Substitutions in a minibinder against a DUF3347 domain-containing protein

The starting design was an 83-residue minibinder that met its target, a DUF3347 domain-containing protein from Chitinophaga, mainly through one helix and one strand. Nothing was measured experimentally; all structures and binding effects are computational predictions.

Target sequence: MEKVQVGQHEGDGKRENVRLINKFIIYLCPKRKEMRLKLFGMMALAGMTTLAACQQQAKPAEAGDTSRQAAYQAPYPAVFYDSLKIAMNSYYTLTQHLVAADDMKVNDAALDFKRHIDSLPADVLRSDSNIYSIVTSASGGISAELTGLLGETDIEKKRAAYHMVTDMLFDMVKATGLKSDTIYRIYCSMALGEGAYWLSPNTEIHNPYYGESMNGSCVSVTDTLRYQ

Starting design: DEIRNYINFKYAIKRIKRSIRPLEEKGIEFILEALQLEIDGELYIYVNFRDKDGNPLSPGFLGKIDDPSAFKELKKLIKKIAQ

The predicted pose of the binder on its target:
Amino acid sequence: MEKVQVGQHEGDGKRENVRLINKFIIYLCPKRKEMRLKLFGMMALAGMTTLAACQQQAKPAEAGDTSRQAAYQAPYPAVFYDSLKIAMNSYYTLTQHLVAADDMKVNDAALDFKRHIDSLPADVLRSDSNIYSIVTSASGGISAELTGLLGETDIEKKRAAYHMVTDMLFDMVKATGLKSDTIYRIYCSMALGEGAYWLSPNTEIHNPYYGESMNGSCVSVTDTLRYQ
Amino acid sequence: DEIRNYINFKYAIKRIKRSIRPLEEKGIEFILEALQLEIDGELYIYVNFRDKDGNPLSPGFLGKIDDPSAFKELKKLIKKIAQ
């Protein structure tokens, strides 16, 4: 790993300390074989919509490769898990209103979810500094994304913020667990142009990125987290 | 702490990856470098874009790493590169 030194600035008798923490590099070369797939896919897309698809479950992983998710014990105080469950329920309410594309109810649910995230009693976790850092960082990030969501007027931009919220919430739940609960992470490969996730308490498919009109083959359950 | 820095950087990278789609769609070849910097105790993301020869495609971008609105400004810069 190469250290990058960033110089100090002197002016008005003040010095700025600049320290490099992390570095990431992306090389993008635009080699794609998408022309053949475009021609092939155009004939297939005409027949994919059905009215009977309003209640489809995501298919779980097939037999033989069905992963058994490790369940963590719930080692933290009950007050934390009780509050987290309330926050999760408000996330599911937000999901429902995104499915319906009801902008006013989306905003109301996002505000309620933000209140519950901000109210998580993270201080009861201080004896485990790693979990405390994970929970306060994720909850702070979720809260900031929800503020951004509330400032958007375009439902697609709200859905993009919701996707970031989903990523952070999943990381939090993976780190802390839940108490006596199961969570599914569901993926739609066409959502937001590149694929997107959401969390659900069950395998029924209600897509927050498209609503009930898009079920079928773009959707899969990618993770199952079971907590005792 | 190191865990908080890692988490903030992980999400910054996710936001950046989701923002560069216009460059991919236009077939623009580029090198993106993202640095997490601490400046006087505050965490920032610094992003630059270069062509294959190392020449800058834009001025560098600096924003607070935990501020989603900073990444909206980065999206505007990316759109300028893509035009």

The binder's first strand paired backbone to backbone with the target strand running from R19 to L28. Its first helix lay against target S133, S137, M164 and M168, while binder K10, K14, R15 and R18 formed salt bridges with an acidic patch made of target E145, D167 and D171. The second helix touched the target at A144, E145 and E152. Each design was made from the best so far, called the parent.

1. As for D1->E/I39->T, the binder was predicted to bind worse. Binder D1, at the N-terminus, had hydrogen-bonded to target S133, and I39, in the first strand, had rested against target V18. Neither replacement kept a steady contact, and the pose shifted. Either substitution could have been responsible, and the starting design remained the parent.

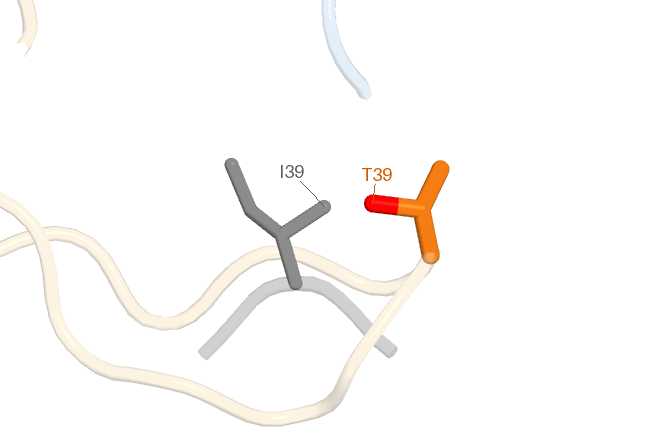
I39->T with the old binder laid onto the new pose, the old side chain gray and the new one orange; target residues, blue in close-ups, are too distant to appear here. These views use one predicted model apiece and draw its polar contacts as dashes; the discussion ignores those that don't recur across predictions.

2. The computed binding call for D1->E/R18->H was a large loss. In the first helix, binder R18 had formed a salt bridge with target D167 and lain against H163 and E194. Histidine, shorter and mostly neutral, only grazed target L192 and E194. The missing bridge was a plausible cause, although position 1 also lost its hydrogen bond again.

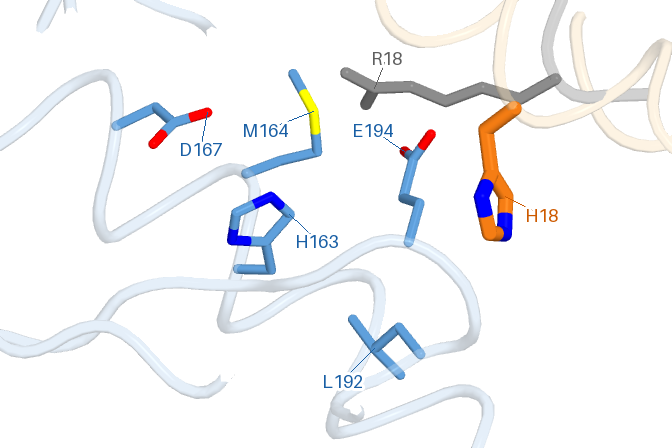
R18->H with target H163, M164, D167, L192 and E194.

3. With R4->L, the modelled binder held the target less firmly. Near the start of the first helix, arginine had hydrogen-bonded to target T136 and S137. Leucine leaned on target S133 instead, and binder D1 and I3 lost their contacts with that serine. It appeared to give up the polar bonds without supplying any packing on the same two residues.

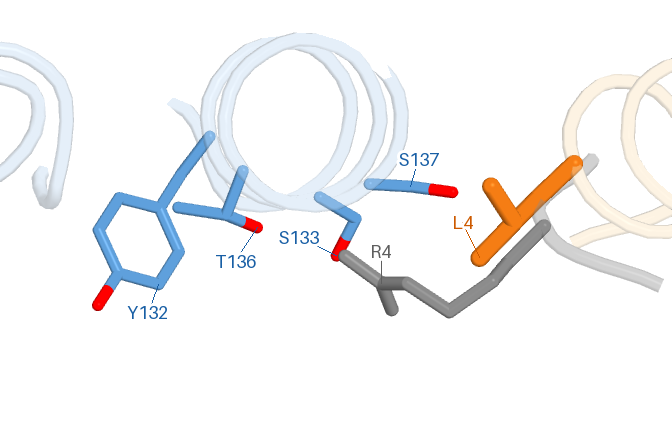
R4->L with target Y132, S133, T136 and S137.

4. With P68->E, the binder was expected to grip the target worse. The proline, in the second helix, had sat against target A144 and E145, whereas glutamate only brushed E145 and G148. A compact, uncharged ring probably suited this spot better than a flexible acid beside a target acid.

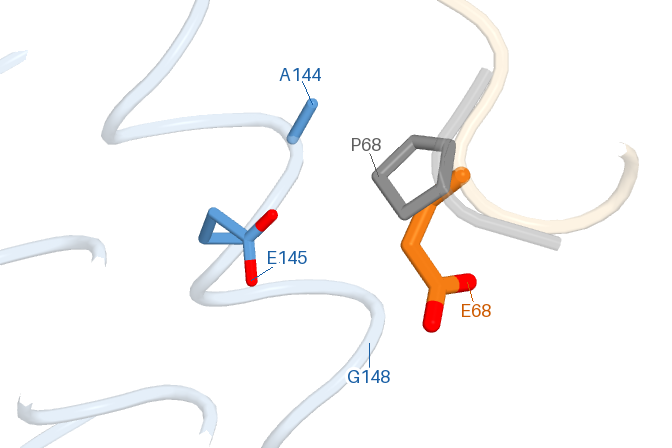
P68->E with target A144, E145 and G148.

5. For R15->M, the predicted outcome was a large loss of affinity. Binder R15, in the first helix, had paired its charge with target E145 while packing against M164. The variant could not be placed on the target reliably, so its contacts were unknown. Methionine is long but uncharged, which suggested that the salt bridge mattered.

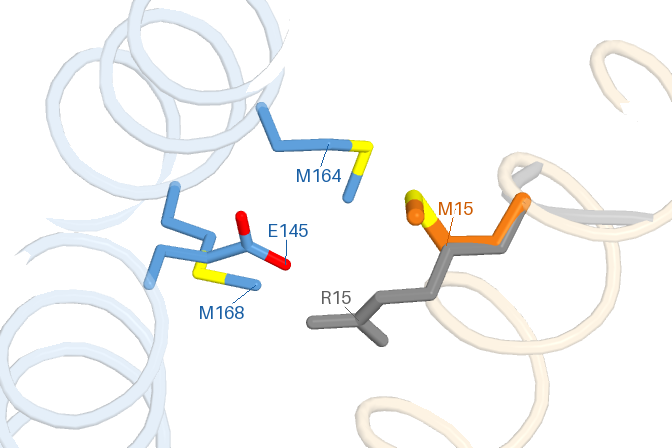
R15->M laid onto the parent's pose, with target E145, M164 and M168.

6. The R15->Y/I28->V variant was computed to be a far weaker binder than the parent. Again no dependable pose emerged. Binder I28, in a loop, had only skimmed target L28, and tyrosine could not replace the ion pair with target E145. Given design 5, removal of the arginine was the likelier cause, though the valine was not tested alone.

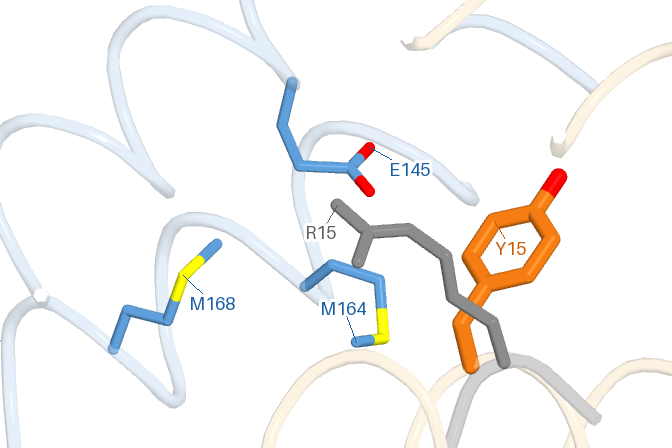
R15->Y with target E145, M164 and M168.

7. As for R4->F/D66->N, the binder ended up with better predicted binding. Phenylalanine packed against target T136 and S137, covering the site that leucine had left. In the loop before the second helix, asparagine settled against target A144, which aspartate had scarcely reached. Aromatic packing or the removal of a negative charge near an acidic surface may have helped, but neither was isolated. The gain came although binder K72 lost its salt bridge to target E152. This design became the parent.

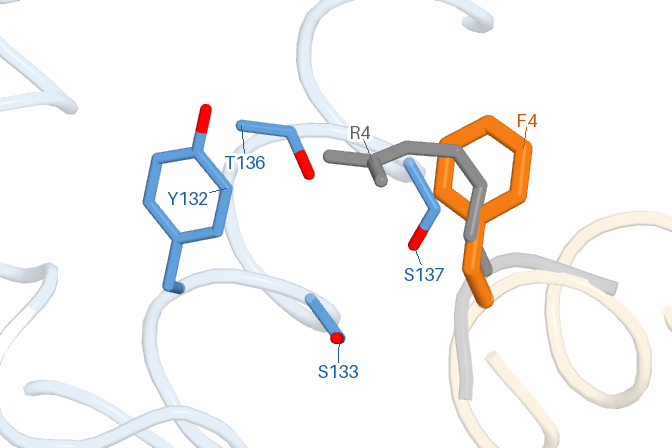
R4->F with target Y132, S133, T136 and S137.

8. The predicted binding call for G27->N was a large loss. In the loop before the first strand, glycine had lightly touched target P30, and asparagine did little more with P30 and K31. Farther away, contacts from binder N66 to target A144 and from binder L37 to target V6 disappeared. The local contacts did not explain so large an effect; the loop may need a backbone shape that glycine adopts more easily.

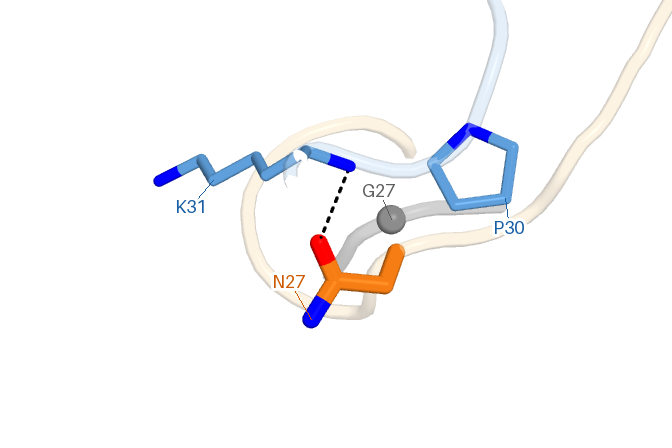
G27->N with target P30 and K31.

9. With I20->G, the binder was predicted to hold the target less firmly. Neither residue made a lasting target contact, yet the pose moved, and binder D1 and I3 came away from target S133. Glycine tends to destabilize helices, so the substitution may have loosened the first helix or its packing within the binder.

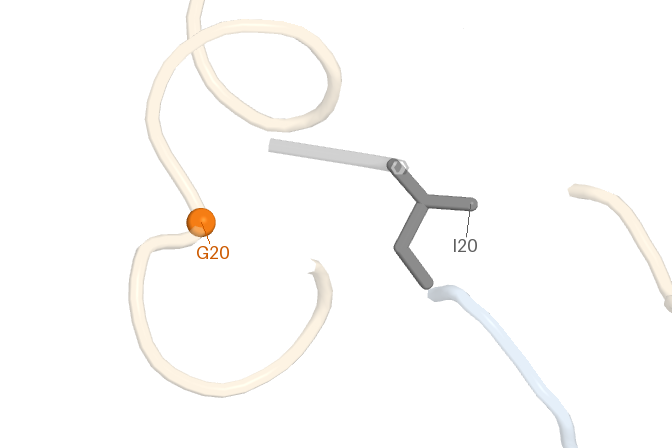
I20->G with the old binder laid onto the new pose and no target residue near enough to draw.

10. With Y11->E/K52->E, the modelled grip on the target was far worse. In the first helix, binder Y11 had nestled against target M164 and M168 and hydrogen-bonded to D171, while loop residue K52 had hardly touched target Y27. The variant had no trustworthy pose. Trading the aromatic ring for an acid near target D167 and D171 seemed the likelier cause, but the two substitutions were not separated.

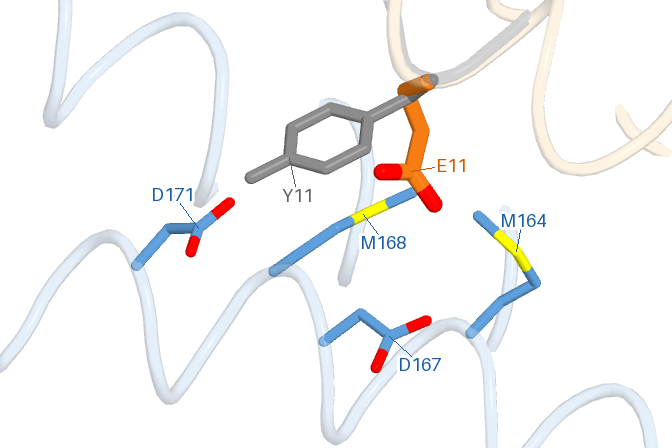
Y11->E laid onto the parent's pose, with target M164, D167, M168 and D171.

11. For Y46->E, the predicted outcome was a gain of affinity. Tyrosine, in the binder's second strand, had made no consistent target contact, and glutamate only grazed target V6 and H9. Binder P68 picked up target G148, while binder E24 left target L28. These small changes did not clearly explain the gain. The design became the parent, carrying E46 along with F4 and N66.

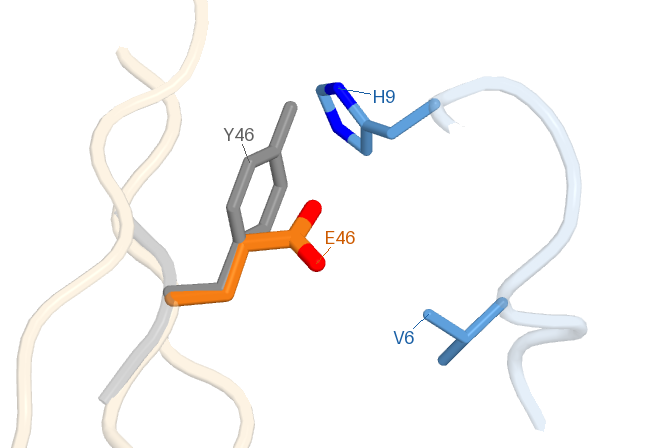
Y46->E with target V6 and H9.

12. The L35->V variant was about the same as the parent in computed binding. In the first strand, leucine had contacted target L20 and K23, and valine kept only L20. The smaller side chain, well suited to strands, apparently sufficed, but it was not carried forward.

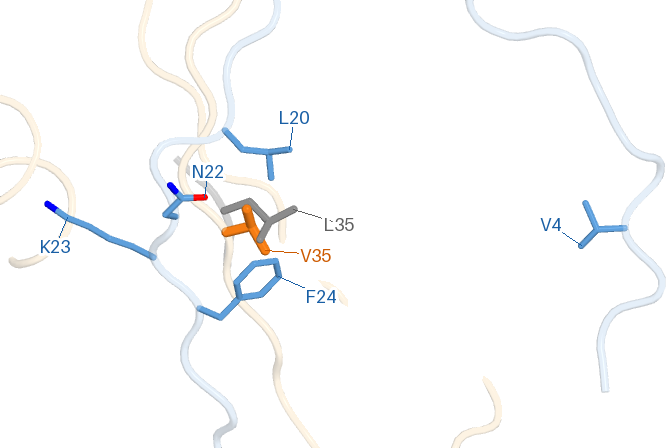
L35->V with target V4, L20, N22, K23 and F24.

13. As for R21->K, the binder ended up with worse predicted binding. Late in the first helix, arginine had lain against target G193 and formed a salt bridge with E194. Lysine kept the charge but only just reached E194, suggesting that arginine's length and broad, flat tip mattered too.

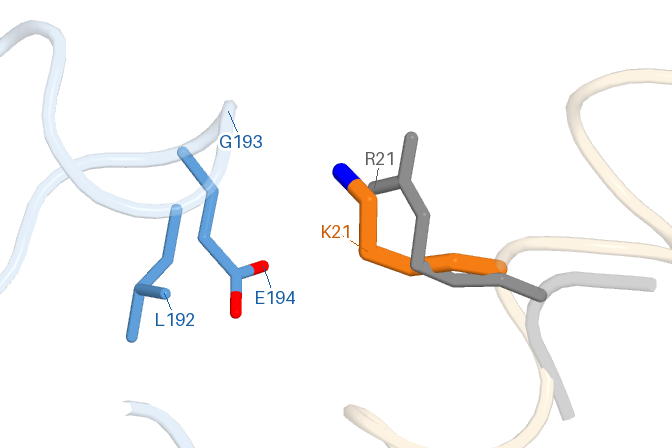
R21->K with target L192, G193 and E194.

14. The computed binding call for K72->E was a large loss. In the parent, this second-helix lysine had made only glancing contact with target G151 and E152. Glutamate put a negative charge close to E152, and binder F4 and R21 each lost some packing. Because the lysine's salt bridge was already absent, new repulsion was the more plausible explanation.

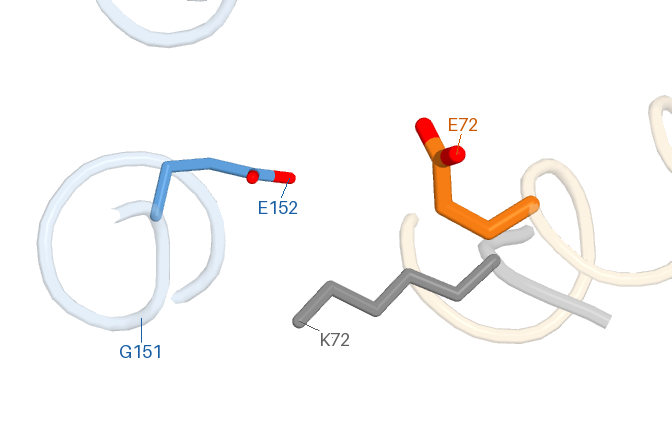
K72->E with target G151 and E152.

15. With E29->Y, the binder was expected to hold the target far less firmly. Binder E29, just before the first strand, had hydrogen-bonded to target Y27 and rested against Y27 and P30. No reliable placement was found for the variant. The bulky ring may have disrupted this end of the strand pairing.

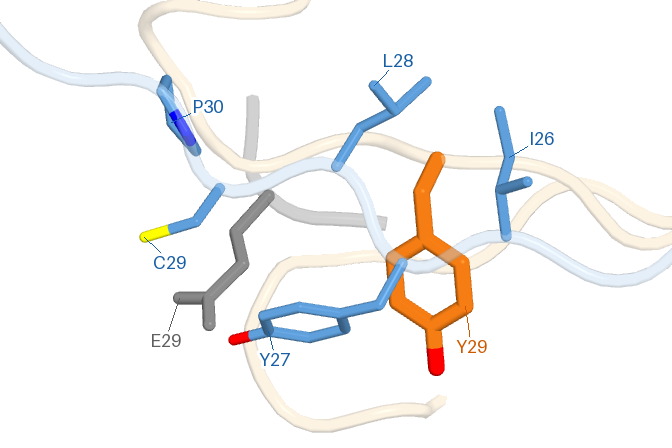
E29->Y laid onto the parent's pose, with target I26 through P30.

The best overall was design 11, which carried R4->F/Y46->E/D66->N. It was predicted to bind far better than the starting design, and its interface was modelled with confidence.

Final design: DEIFNYINFKYAIKRIKRSIRPLEEKGIEFILEALQLEIDGELYIEVNFRDKDGNPLSPGFLGKINDPSAFKELKKLIKKIAQ

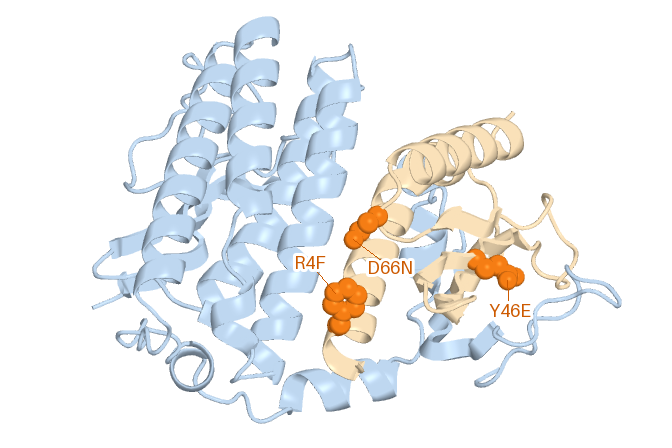
The whole final complex, with the target pale blue, the binder pale orange and the side chains from R4->F/Y46->E/D66->N as orange spheres.

For this target, the predictions favored a binder strand, residues 30 to 38, paired along target R19 to L28, with either leucine or valine at binder position 35. Beside it they favored a basic helix: binder K10, K14, R15, R18 and R21 facing target D171, D167, E145 and E194, and Y11 covering target M164 and M168. Around that core, they preferred binder F4 and N66, tested only together, along with a compact P68 and, for unclear reasons, E46. They argued against replacing the arginines at 15, 18 or 21, even with lysine at 21, and against acids at 11, 68 or 72 near the target's own, although 11 and 18 were changed only alongside other positions. They also favored keeping binder E29 at the entry to the strand, and I20 and G27, which may hold the binder in shape while making little or no contact with the target.